The target is UreE, a bacterial urease accessory protein, and the starting design is a helical minibinder of 83 residues.

Target sequence: MIHLIKVLDSPRPHSAELRLPIDKRIKSRLRAELEDGREVGLFLPRGLTLRNGDLLQSDDGLVVRIEAAPEPVSTVRSNNALALARVCYHLGNRHVPLQVEAGWVRYLHDHVLDDMVRGLGLEVAFEEAPFEPEAGAYQGGTHAGSHSHSHSHSHASDGNDESAHAGHSH

Starting design: SRDREMLREYIRYVIRELRNQARRFPELRDYYRELRRYLRRELRRVRRMNEDDIWDAIERFDDILSDFDDEVREAERRRRRRR

The predicted pose of the binder on its target:
């Protein structure tokens, strides 16, 4: 079994790919299979979220590229930036991991959240697509399928958005 | 055998992390002791695990640590809301 032990911080040629949904890209310990069929075991620092294009290196030098697998998501598209901001506010208040892009937001498919977003006056599309939530979305103990990444190397999760978590409790 | 030794090291790491966090929150002490007892028993069983058992255990113990981290975050919230 090949052991993936390191996340590279600079571009390198890769010779294999590992396709994973978000609930596996947040795990530090994981048995998985490369696209070419070889078995791998992840032994990474805790608190990382592996992103599409991240490079992992094995203990014997193999370089593997992470690919974000398509998965069931809800996507909210709008030309109205204020409407999208309101959606992000209400979903964020519920601690929903969100992917936030110019002109759209995305979350893992959930019909209750879809109904809430429709109640705000926006359309919701159910689709199979990669999910790359904002850094800090899985910080330190969100439930279900989420593993801690409270000491993520992404400084977006450390620098900006977690003052509410540190300064508040319900 | 490499995976077996990695599992032994990981169990010791998980016990240490659970202990460190339990020291911060006395209300988690009994839960820590229960998990420690379980993990020490599993450490004794490592010599008899096959490769599939080893990796299943690694993932299970990672889940244990993650579940404990959730309990720590709940305890932090209660402390900040102290009335």
């Amino acid at each position: 079994m090949i052991h993936l032990i390191k996340v590279l911080d600079s571009p390198r040629p890769h010779s294999a790919e590992l396709r994973l949904p978000i609930d596996k890209r947040i795990k530090s310990r994981l048995r998985a299979e490369l696209e070419d069929g070889r078995e791998v075991g992840l032994f990474l620092p805790r608190g990382l979220t592996l992103r599409n294009g991240d490079l992992l290196q094995s203990d014997d030098g193999l370089v593997v590229r992470i690919e974000a697998a398509p998965e069931p998501v809800s996507t909210v598209r709008s030309n109205n930036a204020l409407a999208l901001a309101r959606v992000c506010y209400h979903l964020g208040n519920r601690h929903v991991p969100l992917q936030v892009e110019a002109g759209w937001v995305r979350y893992l498919h959930d019909h209750v959240l879809d109904d809430m977003v429709r109640g705000l006056g926006l359309e919701v599309a159910f689709e199979e697509a990669p999910f790359e939530p904002e850094a800090g979305a899985y910080q330190g103990g969100t439930h279900a399928g989420s593993h801690s990444h409270s000491h993520s190397h992404s400084h977006a999760s450390d620098g900006n958005d977690e003052s509410a978590h540190a300064g508040h409790s319900h | 055998s490499r995976d077996r030794e990695m599992l032994r090291e990981y169990i010791r790491y998980v016990i240490r992390e659970l202990r460190n966090q339990a020291r911060r929150f006395p209300e988690l002490r009994d839960y820590y002791r229960e998990l420690r007892r379980y993990l020490r028993r599993e450490l004794r069983r490592v010599r008899r695990m096959n490769e599939d058992d080893i990796w299943d255990a690694i993932e299970r113990f990672d889940d244990i640590l993650s579940d404990f981290d959730d309990e720590v975050r709940e305890a932090e919230r209660r402390r900040r809301r102290r009335r």

These structures and affinity outcomes are all computed predictions, with no measurements behind them.

The binder's third helix makes most of the contact. Its Trp55 lies against UreE's Met1, Leu30, Arg31, Gly41 and Phe43, while Asp52 and Asp56 pair with UreE's Arg31, and Asp62 and Asp69 with UreE's Arg46. The first helix reaches the target's His3, Arg29 and Phe43. Each trial alters the best design so far, called the template.

What happens when the binder takes Glu59Trp and Arg80Ala?

Result: A large drop in affinity is predicted, and the variant cannot be placed reliably. In the third helix, Glu59 rests on UreE's Leu30 and hydrogen-bonds to its Arg31 backbone, whereas Arg80 has no stable partner. A bulky indole may not fit at 59.

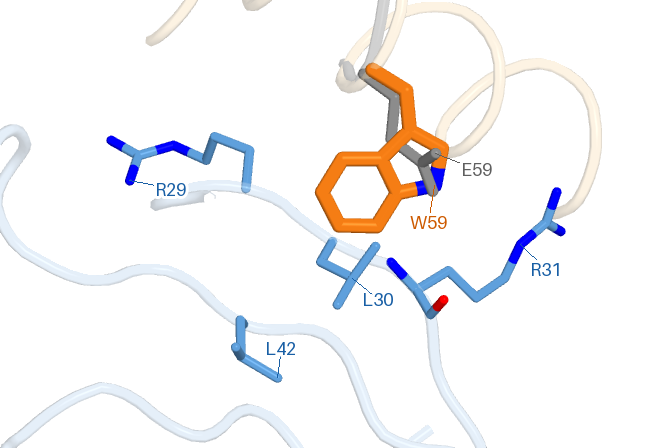
Glu59Trp near UreE's Arg29, Leu30 and Arg31, overlaid on the earlier pose, with the old side chain gray, the new one orange and target residues blue. Throughout, dashed lines are the polar contacts of just the one model drawn; the text counts only contacts that most of the models share.

How do Arg2Met, Tyr10Arg and Asp63Glu fare?

Result: The variant is predicted to bind worse, and its pose is uncertain. The template's Arg2 bonds to UreE's Met1, His3 and Asp59, polar links that methionine is poorly equipped to replace. Tyr10 leans on UreE's Arg29, which could repel an incoming arginine. Asp63 has no lasting contact.

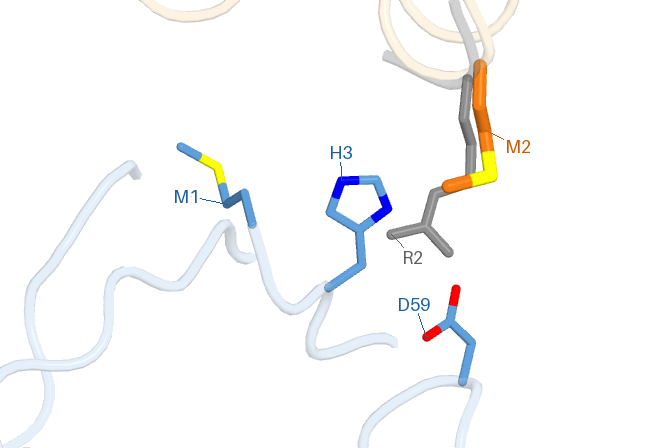
Arg2Met, overlaid on the earlier pose, with UreE's Met1, His3 and Asp59.

What about Glu51Gln, Leu65Asn and Arg81Gln, all in the third helix?

Result: Predicted affinity is about the same, so the template stays. Position 51 only grazes UreE's Met1 and Arg31 either way, and 81 remains unengaged. Asn65 sits against UreE's Arg46 as leucine did, suggesting that this spot need not be hydrophobic.

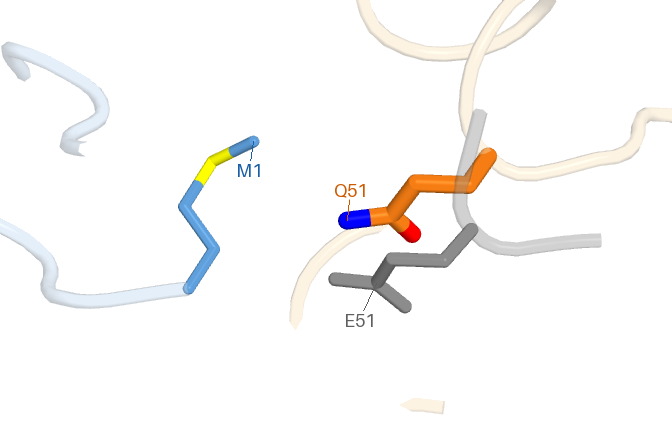
Glu51Gln beside UreE's Met1.

Do Met6Ala, Ser66Tyr and Arg77Tyr make a difference?

Result: Affinity is expected to hold steady, although the binder adopts a different pose. Ala6 keeps methionine's contact with UreE's Phe43 but loses His3. Tyr66 trades serine's hydrogen bond to UreE's Arg46 for packing against it and a bond to the target's Ile26 backbone, perhaps an even exchange. Position 77 stays unengaged, and nothing is carried forward.

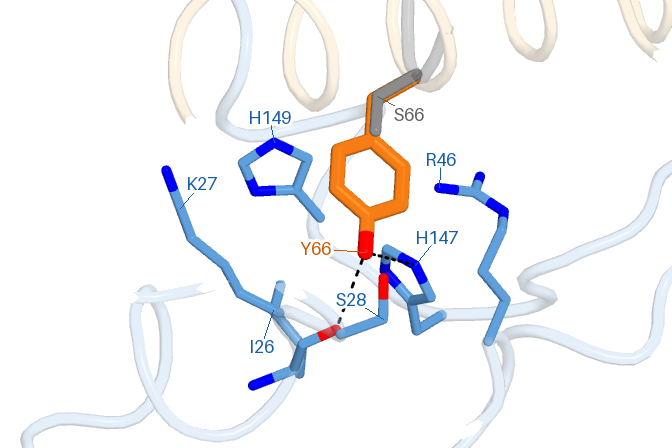
Ser66Tyr near UreE's Ile26 and Arg46, with the old binder overlaid on the new pose.

What comes of Asn20Arg with Asp69Glu?

Result: The predicted effect is positive, and this becomes the template. Position 20, in the first helix, has no regular target contact before or after. Glu69 preserves the salt bridge to UreE's Arg46 as the pose shifts, and its longer side chain may reach that partner more comfortably.

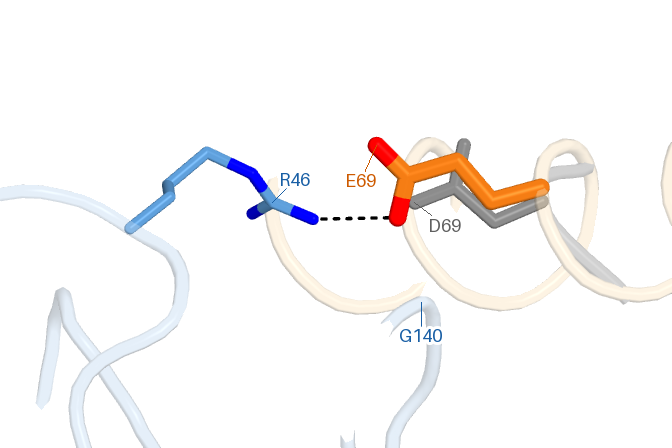
Asp69Glu with UreE's Arg46 and Gly140, the old binder overlaid on the new pose.

How does the binder respond to Tyr31Glu, Arg33Asp and Asp53Glu?

Result: This set is expected to enhance affinity and is kept. In the second helix, position 31 goes from brushing UreE's Ser154 to brushing Ala156, while 33 and the third helix's 53 stay unengaged. The binder becomes more negative, which might suit an arginine-rich site, but direct contacts do not explain the gain.

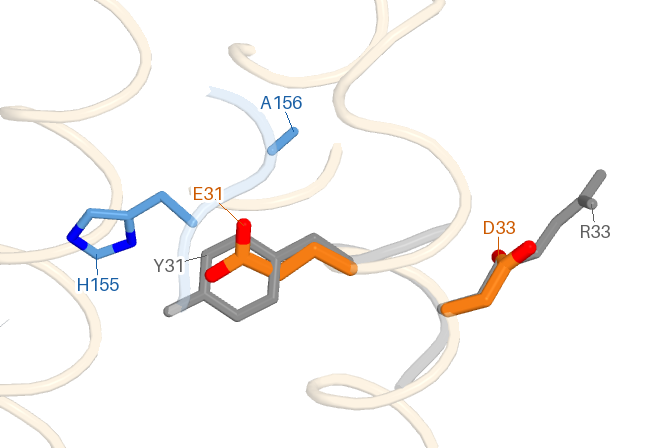
Tyr31Glu and Arg33Asp with UreE's His155 and Ala156, the old binder overlaid on the new pose.

What follows from Tyr10Leu, Tyr13Gln and Glu69Asp?

Result: The variant is predicted to bind far worse. The template's Tyr10 contacts UreE's Arg29 and by now hydrogen-bonds to Arg46; leucine does neither. Position 13 still skims that Arg46 and Asp69 still pairs with it, but the binder's Ser66 loses its bond there. Removing an aromatic ring from beside the arginines is one plausible cause.

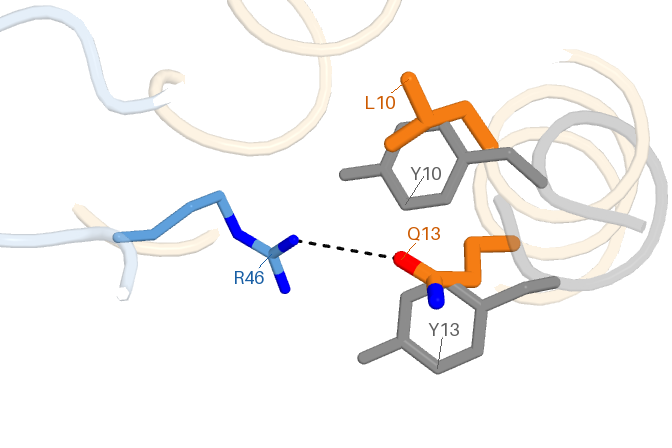
Tyr10Leu and Tyr13Gln with UreE's Arg46, the old binder overlaid on the new pose.

Where do Asp3Glu, Glu59Met and Ser66Gln lead?

Result: Together they are expected to reduce affinity. Glu3 retains the hydrogen bond to UreE's His3. Met59 still touches UreE's Leu30 but gives up the bond to the Arg31 backbone, and Gln66 hardly reaches Arg46, to which serine was bonded. The combined polar losses may account for the decline.

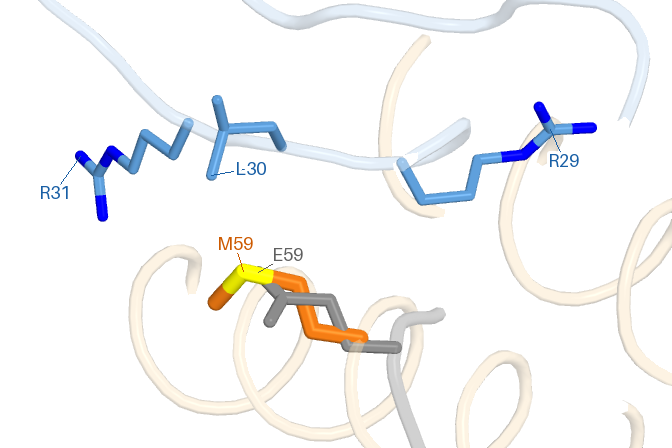
Glu59Met beside UreE's Arg29, Leu30 and Arg31.

What is the effect of Glu51Ala, Glu59Val and Arg78Tyr?

Result: Predicted binding is essentially unchanged, and the template stands. Positions 51 and 78 lose only glancing contacts. Val59 keeps UreE's Leu30 but drops the Arg31 backbone bond, so that bond appears dispensable in this setting. The binder's Trp55 meanwhile swaps contact with UreE's Leu30 for His3.

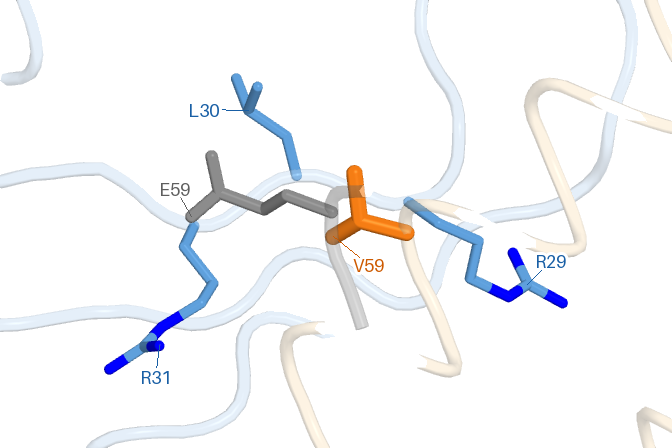
Glu59Val beside UreE's Arg29, Leu30 and Arg31.

How do Tyr10Phe, Ile58Leu and Leu65Ala play out?

Result: The design is predicted to bind better and takes over as template. Phe10 lacks tyrosine's hydrogen bond but lies against UreE's Arg29 and Arg46, suggesting that the ring matters more than the hydroxyl. Leu58 keeps contact with that Arg29, while Ala65 largely withdraws from Arg46. In the shifted pose, the binder's Glu59 gains a salt bridge to UreE's Arg31, and Asp62 settles against UreE's Ser28, bonding to its backbone. The trio may seat the helix more snugly.

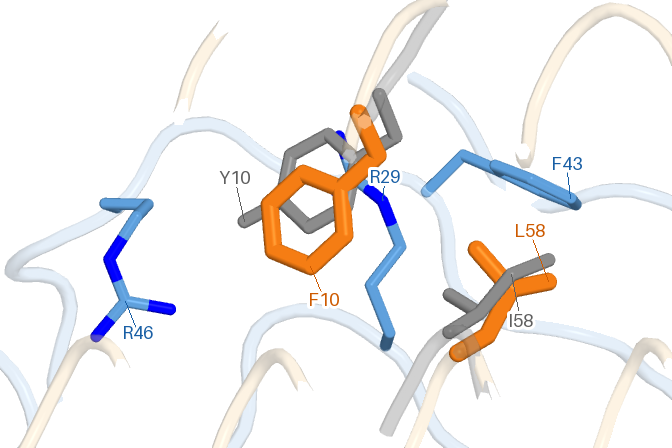
Tyr10Phe and Ile58Leu with UreE's Arg29, Phe43 and Arg46, the old binder overlaid on the new pose.

What do Asp3Leu, Ala75Val and Arg83Gln do?

Result: Predicted affinity improves, and all three join the template. Position 3 exchanges a hydrogen bond to UreE's His3 for packing on Phe43, a natural partner for leucine. Positions 75 and 83 have no regular contacts. The binder's Asp62 also gains a bond to UreE's Arg29 backbone, and Arg77 meets UreE's His95, so the benefit may be distributed.

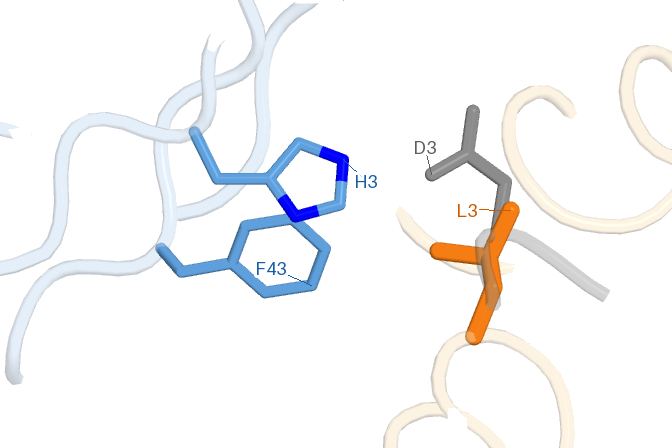
Asp3Leu with UreE's His3 and Phe43.

What if the template receives Met6Tyr, Glu71Ala and Arg73Ala?

Result: The predicted effect is strongly negative. Tyr6 touches UreE's Phe43 as methionine did, though its bulk might disturb the fit. Late in the third helix, the alanines give up Arg73's packing on UreE's Gly140 and Glu71's faint contacts with His153 and His170. These modest losses do not clearly explain so large a drop.

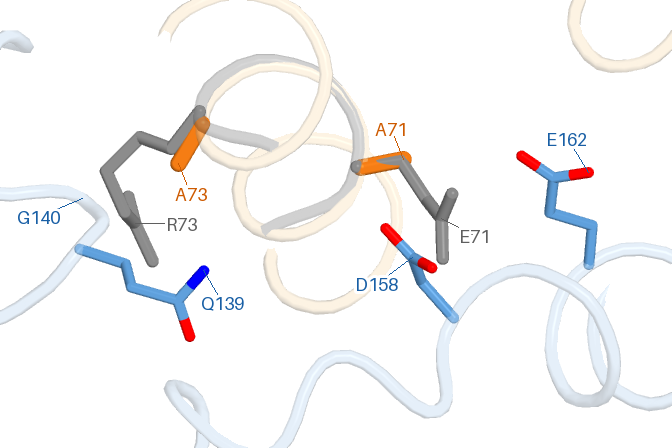
Arg73Ala and Glu71Ala with UreE's Gln139, Gly140, Asp158 and Glu162, the old binder overlaid on the new pose.

How does Asp63His combine with Ser66Gln?

Result: Affinity is expected to fall sharply. The template's Asp63 now forms a salt bridge with UreE's Lys27, which histidine scarcely touches. Gln66 does hydrogen-bond to UreE's Arg46 this time, but the binder's Asp56 loses UreE's Arg31, and Glu59 loses Leu30 and the Arg31 backbone. The disturbance seems to spread along the helix.

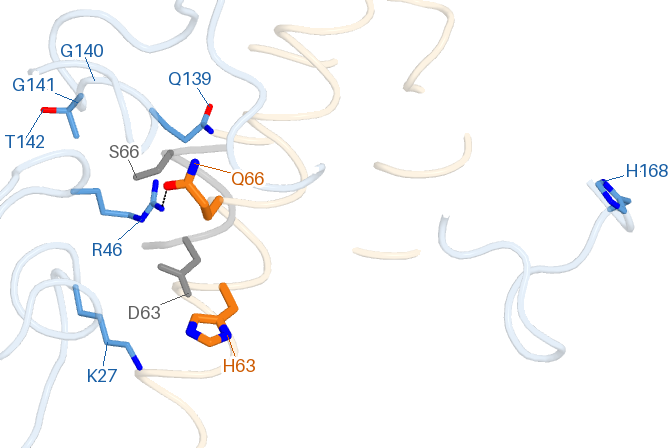
Ser66Gln and Asp63His near UreE's Lys27 and Arg46.

What happens with Leu3Phe, Glu59Ile and Ser66Ala?

Result: Much weaker binding is predicted. Phe3 adds UreE's His3 to its Phe43 contact, and Ile59 spreads over the target's Arg29, Leu30 and Arg31. However, position 59 forfeits its salt bridge and backbone bond to Arg31, and Ala66 cannot hydrogen-bond to UreE's Arg46. The binder's Phe10, Tyr13 and Trp55 also lose arginine contacts. Added hydrophobic packing apparently fails to compensate.

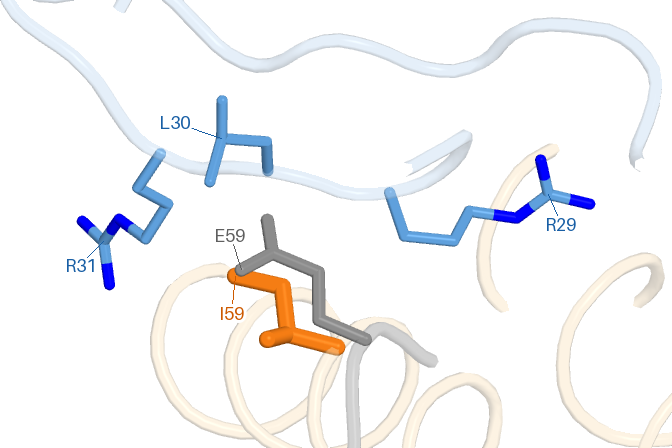
Glu59Ile with UreE's Arg29, Leu30 and Arg31, the old binder overlaid on the new pose.

How do Trp55Leu, Glu59Asp and Asp62Glu fare?

Result: The variant is predicted to bind far worse, with no dependable pose. Leucine offers less surface than Trp55 presents to UreE's Met1, Arg31, Gly41 and Phe43. Both acid swaps preserve charge but alter reach, which could upset Glu59's bonds to UreE's Arg31 and Asp62's network with Ser28, Arg29 and Arg46.

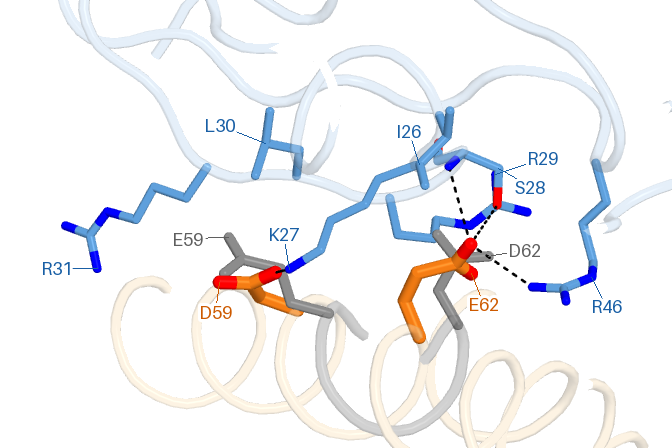
Asp62Glu and Glu59Asp near UreE's Ser28, Arg29, Arg31 and Arg46.

What about Phe10Arg together with Asp62Arg?

Result: The pair is expected to reduce affinity greatly, and the model cannot settle on a pose. Both original residues contact UreE's Arg29 and Arg46. Replacing a ring and an acid with positive charges there probably turns attraction into repulsion.

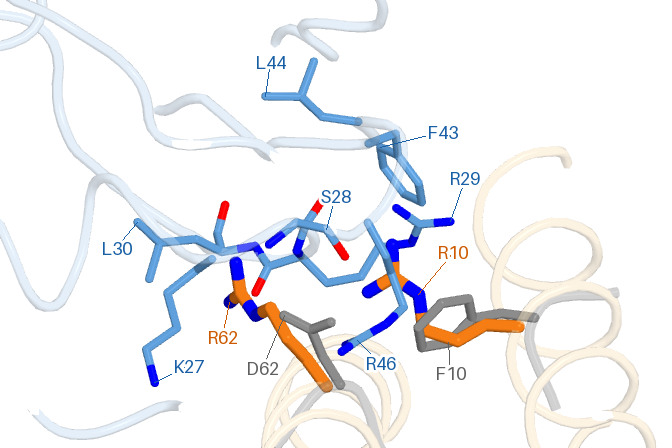
Phe10Arg and Asp62Arg, overlaid on the earlier pose, near UreE's Ser28, Arg29 and Arg46.

The best design overall carries Asp3Leu, Tyr10Phe, Asn20Arg, Tyr31Glu, Arg33Asp, Asp53Glu, Ile58Leu, Leu65Ala, Asp69Glu, Ala75Val and Arg83Gln. It is predicted to bind far better than the starting design, and its interface is modelled with confidence.

Final design: SRLREMLREFIRYVIRELRRQARRFPELRDEYDELRRYLRRELRRVRRMNEDEIWDALERFDDIASDFEDEVREVERRRRRRQ

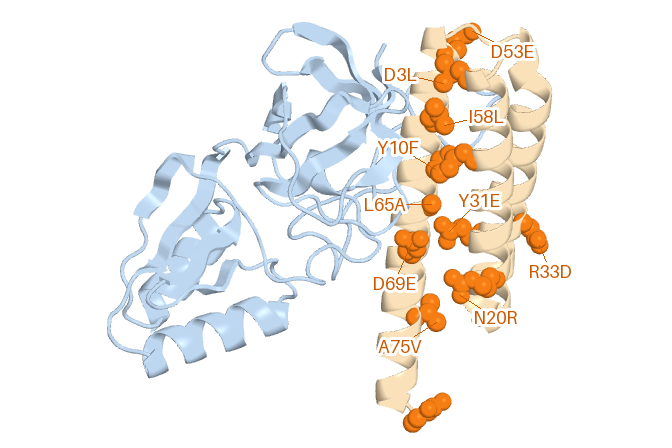
The final complex, with UreE pale blue, the binder pale orange and side chains that differ from the start as orange spheres.

For this target, the predictions favor acids facing UreE's basic residues: Asp52, Asp56 and Glu59 at Arg31, Asp62 and Glu69 at Arg46, and Asp63 at Lys27. They also favor a hydrophobic group of Leu3, Met6, Trp55 and Leu58 around UreE's Phe43, and an aromatic ring at binder position 10 against the target's Arg29 and Arg46. The binder's Ser66 supplies a hydrogen bond to that Arg46, and Arg2 pairs with UreE's Asp59. Binder position 65 can be small, and valine at 59 and tyrosine at 66 were tolerated in earlier templates.

Because changes came in groups, the cautions are inferences. The predictions argue against arginine at binder positions 10 or 62, shrinking Trp55, tryptophan at 59, glutamine or alanine at 66, and assuming that aspartate and glutamate are interchangeable along the third helix.